A tryptophan in a loop of the target, a bacterial DUF4325 domain-containing protein, sits at the centre of the site where this nanobody (VHH) is modelled to bind. All structures and outcomes here are computed rather than measured, with each edit judged by how its predicted interface fares.

Target sequence: MIIDEINIANDFSDTPGARYKKDGPFSGEEFLEKHLRPKFINGLKENGEILIVLDNVWGYPSSFVSGSFGKLSIEYSSETVLKHLKFKSIDSRTRLEKIIYEINNPTRK

Starting nanobody: QLQLVESGGGLVQAGGSMRLSCAASRNIDYFEMGWHRQAPGKQRELVAKIGDGSPEYADSVKGRFTISRDNTKNTVYLQMNSLKVEDTAVYYCAALNDRGRKVYWGQGTQVTVSS

Predicted structure:
């Protein structure tokens, strides 16, 4: 059951950036801290799902994905993340596939 | 400050081709360049982008549209082939300043595809 939504373009940025806040604006770290982790934690508490809307951004650098979805997957496991996050990507299946891949194979460095 | 001016839009029959151009007011070597479009009642969507690497395209235009750039002329192009009625939109040139993550927008050019 979808209990909340993150529209990345509208709620955070249409130009996701680097991995860490120290490297520039709209980082994966910033997104994780401000939006992704808090809502995901509430999804765990309520046994619900968070809809992540991927459309209408310039792109998702691999560093951004690693610092957000990848880091979350390290913190909570791939299985738990995929149970509580659902994705919507109309404009590009490739972007979705890359994010799912990172969740399943998170970069620890 | 970067200014972007689109040209080449207009009316075209379905199945036809059209080439859009975007002239930049200064050097674009270190910008990612892109084309977006907005159909009536819809959100603006990325169509194509090009930086240092391979171009990226929205799924809806792959194989039909080609983005290219000529940095010596500070110009970006969008070649649109096999046009469909659903390609009807205002097309905007865009430039992303990587360091600041700031996007500069053109004023847009109308593309209308008739059946």
């Amino acid at each position: 059951m979808i209990i909340d939504e993150i529209n990345i373009a509208n709620d955070f940025s249409d130009t996701p950036g680097a991995r860490y806040k120290k490297d520039g604006p709209f980082s994966g770290e910033e997104f994780l801290e401000k939006h992704l982790r808090p809502k995901f934690i509430n999804g765990l508490k309520e046994n619900g799902e968070i809809l992540i809307v991927l459309d209408n951004v310039w792109g998702y650098p691999s560093s951004f994905v690693s610092g957000s979805f990848g880091k979350l997957s390290i913190e909570y496991s791939s299985e738990t993340v995929l149970k509580h996050l659902k994705f919507k990507s109309i404009d590009s299946r490739t972007r979705l596939e890359k994010i799912i891949y990172e969740i399943n194979n998170p970069t620890r460095k | 400050q970067l200014q972007l001016v689109e040209s080449g839009g207009g009316l075209v029959q379905a199945g036809g081709s059209m080439r859009l151009s975007c002239a930049a007011s200064r050097n674009i070597d270190y910008f990612e360049m892109g084309w977006h479009r907005q159909a009536p009642g819809k959100q603006r969507e990325l169509v194509a982008k090009i930086g240092d690497g391979s171009p990226e395209y929205a799924d809806s235009v792959k194989g039909r549209f080609t983005i290219s750039r000529d940095n010596t002329k500070n110009t970006v192009y969008l070649q649109m082939n096999s046009l469909k009625v659903e390609d009807t939109a205002v097309y905007y040139c865009a430039a992303l300043n990587d360091r600041g993550r700031k996007v500069y927008w053109g004023q847009g050019t109308q593309v209308t595809v008739s059946s």

Numbering is sequential along each chain and follows no antibody scheme. The tryptophan is target Trp58, initially surrounded by binder Glu32, His36, Lys49, Ala94, Leu96 and Val103. Each variant is made from the baseline, meaning the best design so far, and compared with it.

### Variant 1: Glu32Tyr

Binder Glu32, in CDR1, lies against target Trp58 and hydrogen bonds to it. With tyrosine here, the nanobody is predicted to bind much more weakly, and the edit is dropped. No reliable pose emerges, but the bulky ring probably cannot reproduce the glutamate's hydrogen bond in the same space.

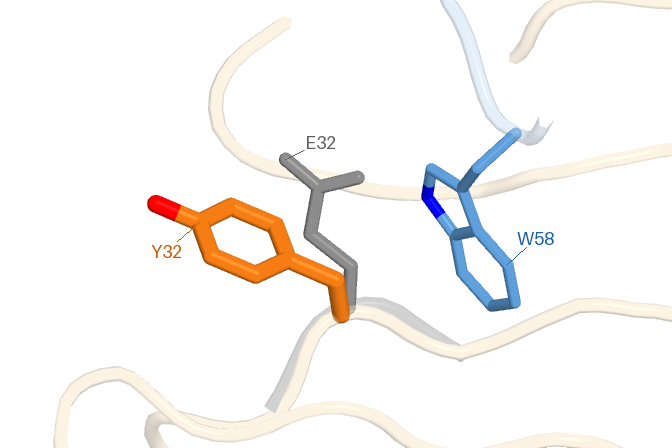
Glu32Tyr overlaid on the baseline pose beside target Trp58, with the old side chain gray, the new one orange and the target blue. In every panel, a dashed line is a polar contact in that particular model; the text follows the consensus of the predictions, so the two can differ.

### Variant 2: Arg101Tyr

In CDR3, binder Arg101 hydrogen bonds to the backbone of target Thr15 and Pro16 and rests against Thr15, Gly17, Pro25 and Phe26. Predicted affinity decreases sharply with tyrosine, so arginine stays. The new contacts are uncertain. A rigid phenol is likely a poor substitute for a long, flexible side chain that donates hydrogen bonds to backbone carbonyls.

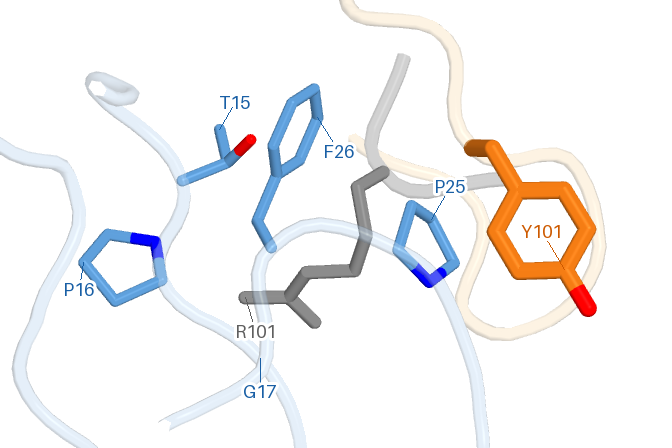
Arg101Tyr laid onto the baseline pose, with target Thr15, Pro16, Gly17, Pro25 and Phe26.

### Variant 3: Ala95Tyr

Binder Ala95, in CDR3, only grazes target Trp58. The tyrosine variant is expected to be a far weaker binder and is set aside. It cannot be placed with confidence, and losing so slight a contact hardly explains the result. The larger side chain may disturb the base of CDR3.

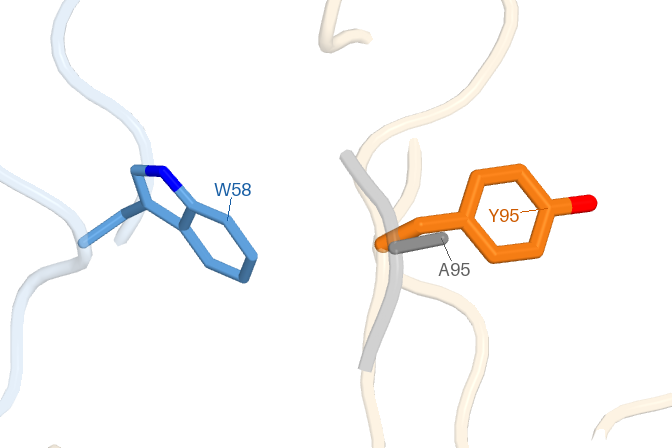
Ala95Tyr superimposed on the baseline pose near target Trp58.

### Variant 4: Tyr30Ser

Binder Tyr30 belongs to CDR1 and makes no consistent contact with the target. Predicted affinity increases with serine, and Tyr30Ser joins the baseline. Ser30 has no lasting target contact either, so the contacts do not explain the gain. One possibility is that a small polar residue helps CDR1 settle into a suitable shape.

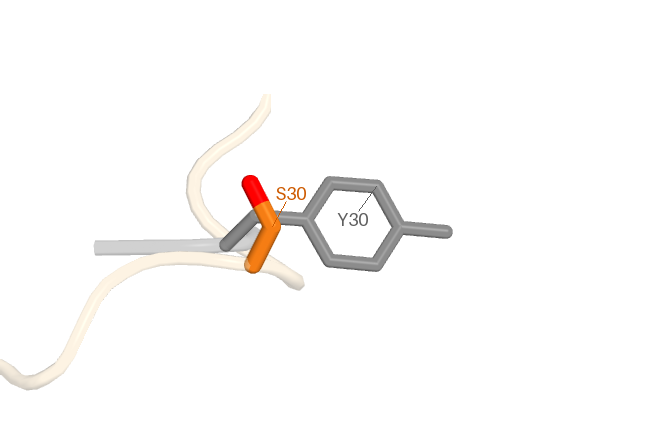
Tyr30Ser, with no target residue near enough to draw.

### Variant 5: Val103Tyr

Binder Val103, in CDR3, puts a compact hydrophobic side chain against target Trp58. Swapping it for tyrosine gives a design predicted to bind far more weakly, so valine is retained. There is no dependable pose to inspect, though crowding around the tryptophan is a plausible cause.

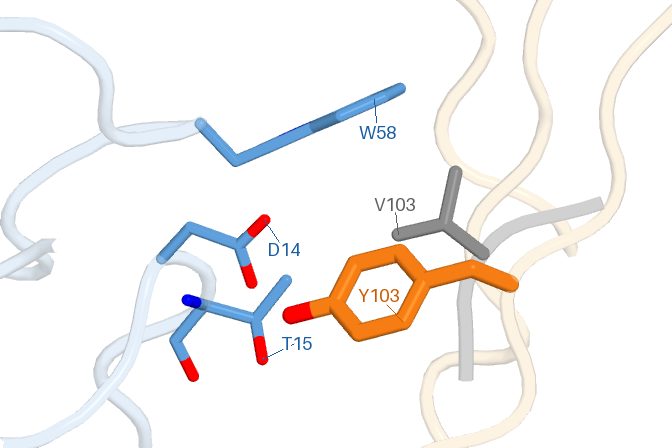
Val103Tyr overlaid on the baseline pose, with target Asp14, Thr15 and Trp58.

### Variant 6: Glu56Tyr

In the baseline, binder Glu56 of CDR2 forms a salt bridge with target Arg95, which lies in a helix. Tyrosine brings a large decrease in predicted affinity and is not kept. The binding geometry becomes uncertain. The likely cost is the lost negative charge, especially as binder Lys49 puts a positive charge near the same arginine.

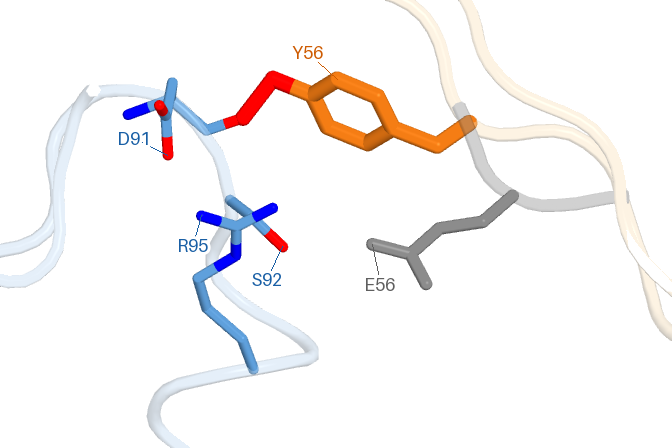
Glu56Tyr with target Asp91, Ser92 and Arg95.

### Variant 7: Arg101Asn

Binder Arg101 still hydrogen bonds to the backbone of target Thr15 and Pro16 and touches Gly17, Pro25 and Phe26. With asparagine, the design is expected to be a much weaker binder, leaving the baseline unchanged. No trustworthy pose results. Asparagine can donate hydrogen bonds, but it is neutral and probably too short to reach the same partners.

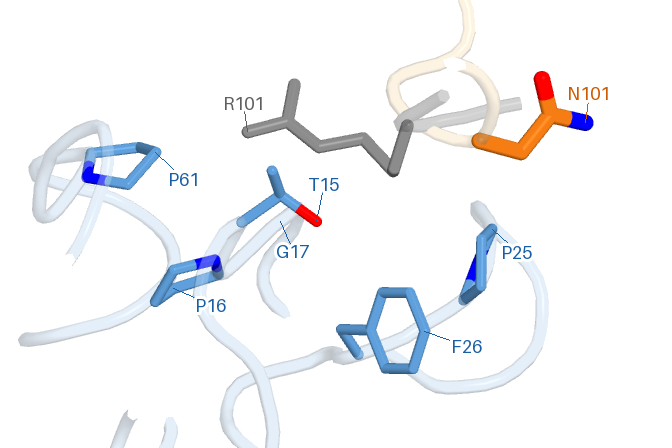
Arg101Asn on the baseline pose, with target residues including Thr15, Pro16 and Phe26.

### Variant 8: Arg101Thr

This edit puts a small, branched side chain where binder Arg101 spans the target's Thr15 to Gly17 stretch and the Pro25 and Phe26 pair. Predicted affinity decreases steeply, and the edit is discarded. Its contacts cannot be read reliably, but threonine presumably leaves much of that surface uncovered.

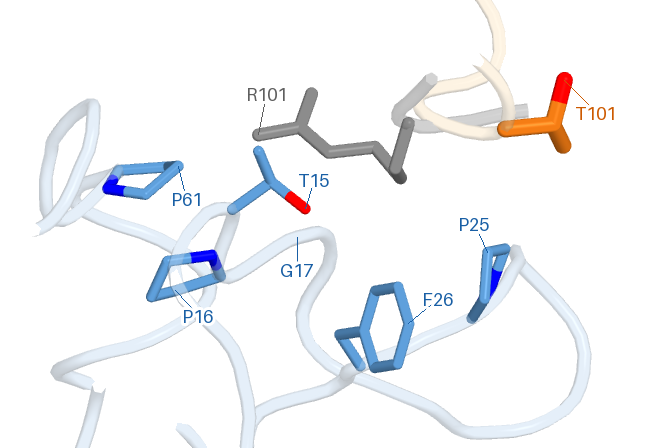
Arg101Thr laid onto the baseline pose near target Thr15 to Gly17, Pro25, Phe26 and Pro61.

### Variant 9: Arg101Gln

Glutamine, a fairly long polar residue, replaces binder Arg101, whose side chain hydrogen bonds to the backbone of target Thr15 and Pro16. The variant is predicted to bind much more weakly, so Arg101 remains in the baseline. The glutamine design has no well-defined placement on the target. Flexibility and polarity seem insufficient without arginine's full reach or its charged guanidinium group.

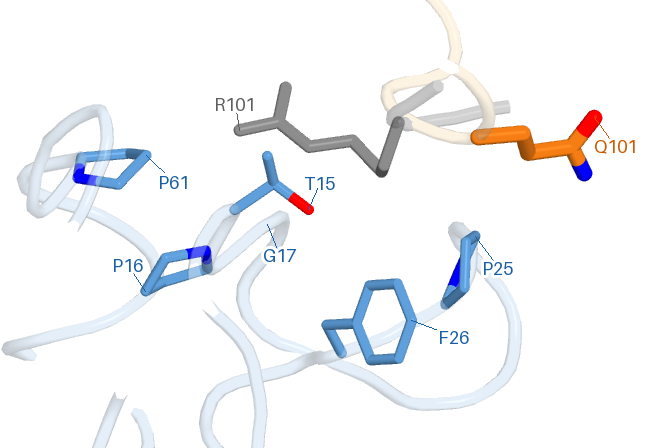
Arg101Gln superimposed on the baseline pose, with target residues including Thr15, Pro16 and Pro25.

### Variant 10: Met33Val

Binder Met33, in CDR1, has only a glancing contact with target Trp58. Valine causes a large decrease in predicted affinity and is not carried forward. The pose is unresolved, and the original contact offers little explanation. A shorter, beta-branched residue might alter the nanobody's own packing and shift neighbouring Glu32.

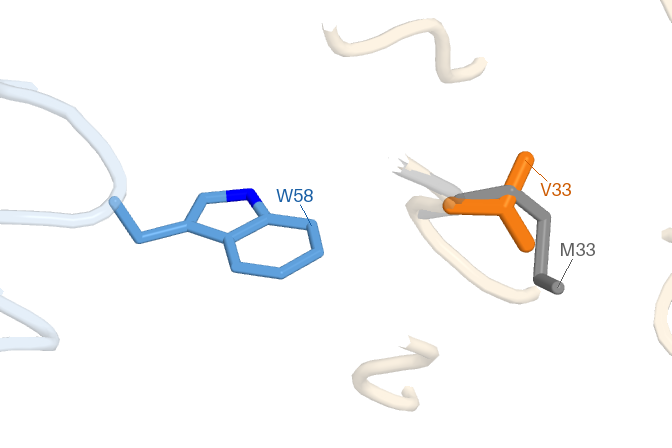
Met33Val overlaid on the baseline pose near target Trp58.

### Variant 11: Glu32Pro

Proline takes the place of binder Glu32, a hydrogen-bonding and packing partner of target Trp58. The result is expected to be a far weaker binder, and glutamate stays. No convincing complex is predicted. Proline's side chain cannot hydrogen bond and its ring restricts the backbone, either of which could account for the loss.

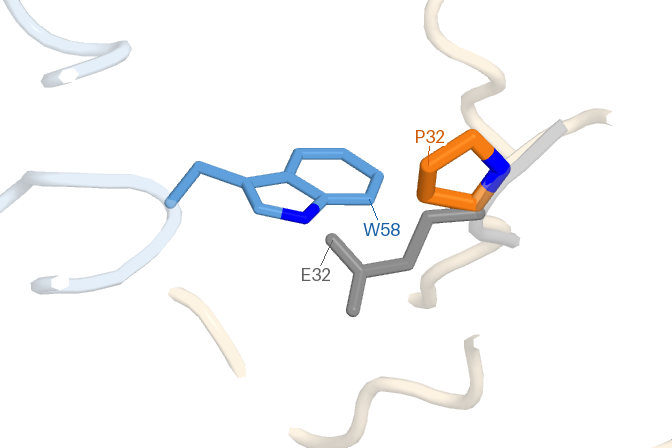
Glu32Pro laid onto the baseline pose beside target Trp58.

### Variant 12: Glu32Tyr

The Glu32Tyr edit is now made on the baseline carrying Ser30, where binder Glu32 still touches and hydrogen bonds to target Trp58. Predicted affinity again decreases greatly, and the edit is dropped. The pose is once more unreliable, which suggests that glutamate's fit matters with either residue at binder position 30.

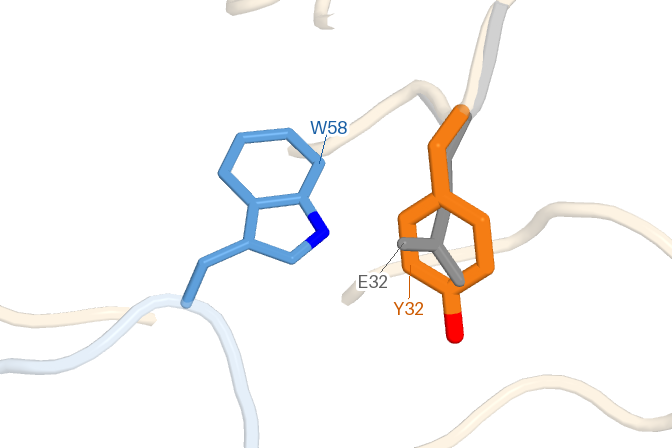
Glu32Tyr superimposed on the baseline pose, with target Trp58.

### Variant 13: Glu56Trp

Here a large indole replaces binder Glu56, the salt-bridge partner of target Arg95. This design is predicted to bind far more weakly, so the baseline holds. Its new contacts cannot be assigned. Aromatic rings can stack with arginine, but the tyrosine and tryptophan results together suggest that this spot prefers a negative charge, less bulk, or both.

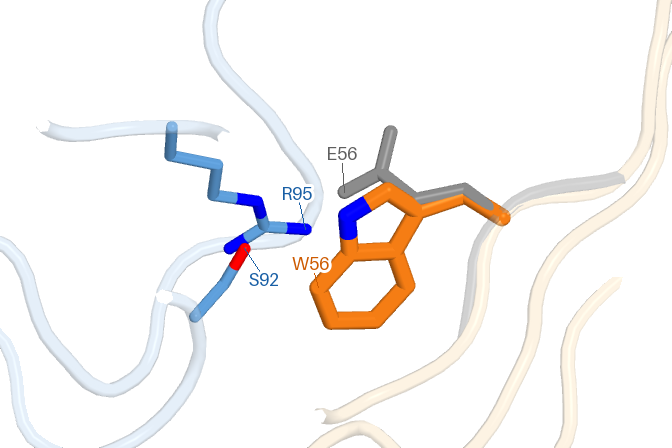
Glu56Trp overlaid on the baseline pose, with target Ser92 and Arg95.

### Variant 14: Ala94Tyr

At the start of CDR3, binder Ala94 sits directly against target Trp58. With tyrosine, the nanobody is expected to be a much weaker binder, and alanine is kept. The prediction does not settle on a pose. The added ring probably takes up room that the target's tryptophan needs.

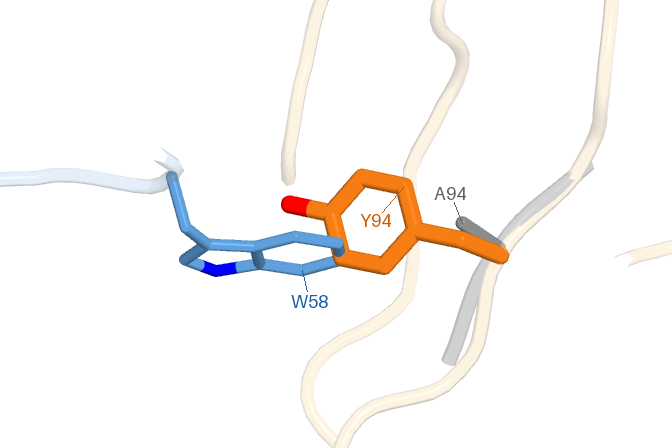
Ala94Tyr laid onto the baseline pose next to target Trp58.

### Variant 15: Arg101Ile

Isoleucine offers a hydrophobic side chain where binder Arg101 meets target Gly17, Pro25 and Phe26 and bonds to the backbone of Thr15 and Pro16. Predicted affinity decreases by a wide margin, and the edit is rejected. Although no firm pose is available, nonpolar contact alone apparently cannot replace arginine's reach and hydrogen bonding.

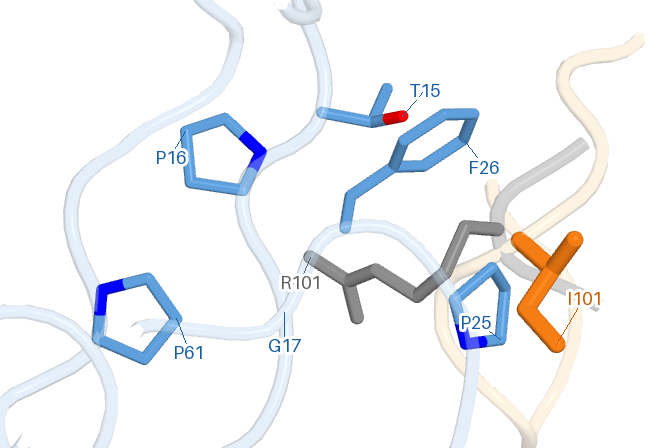
Arg101Ile on the baseline pose, with target residues including Gly17, Pro25 and Phe26.

### Variant 16: Gly100Thr

Binder Gly100, in CDR3, just brushes target Pro25. The threonine variant is predicted to bind more tightly and becomes the baseline. Thr100 still only skims Pro25, while elsewhere binder framework residue Leu46 gains a contact with target Trp58. The benefit may be indirect, with threonine stiffening CDR3 and subtly adjusting how the nanobody sits.

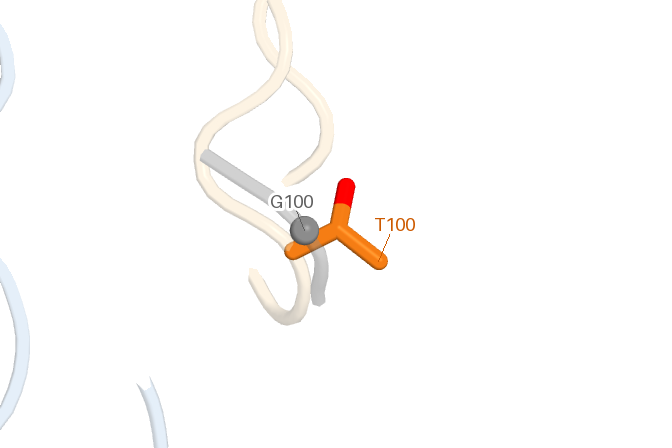
Gly100Thr in close-up, with no target residue close enough to be shown.

### The resulting design

The best design overall is Tyr30Ser/Gly100Thr. It is expected to be a much stronger binder than the starting nanobody, although its interface is predicted with only moderate confidence.

Final nanobody: QLQLVESGGGLVQAGGSMRLSCAASRNIDSFEMGWHRQAPGKQRELVAKIGDGSPEYADSVKGRFTISRDNTKNTVYLQMNSLKVEDTAVYYCAALNDRTRKVYWGQGTQVTVSS

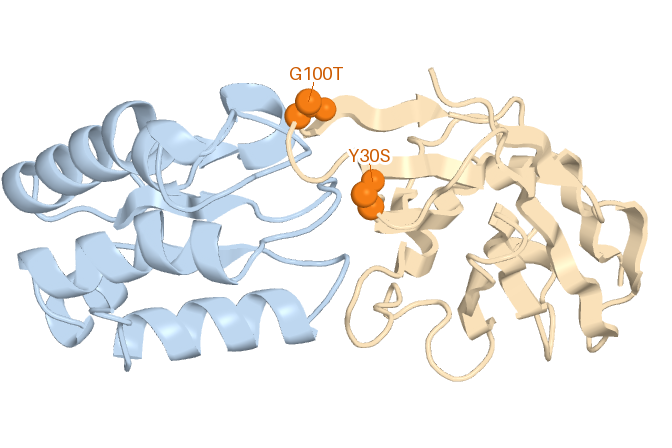
The whole final complex, with the target pale blue, the binder pale orange and the Tyr30Ser/Gly100Thr side chains as orange spheres.

### What this target wants

The predictions favor a close-fitting pocket for target Trp58. Binder Glu32 and Lys49 supply hydrogen bonds, while His36, Leu46, Ala94, Leu96 and Val103 provide the lining. Glutamate is preferred at position 32, a small residue at 94 and a compact hydrophobic one at 103.

Beyond that pocket, they favor arginine at binder position 101 to reach the backbone of target Thr15 and Pro16, and glutamate at 56 to pair with target Arg95. Binder Asp59 also engages target Asp91 to Arg93, although no variant tests it.

The predicted gains come from positions with little or no direct contact, through serine at 30 and threonine at 100. The binder edits to avoid are those that put bulky aromatics around the tryptophan or replace Glu32, Glu56 or Arg101. Light contact does not make a position free to change, since the predictions also favor keeping Met33 and Ala95.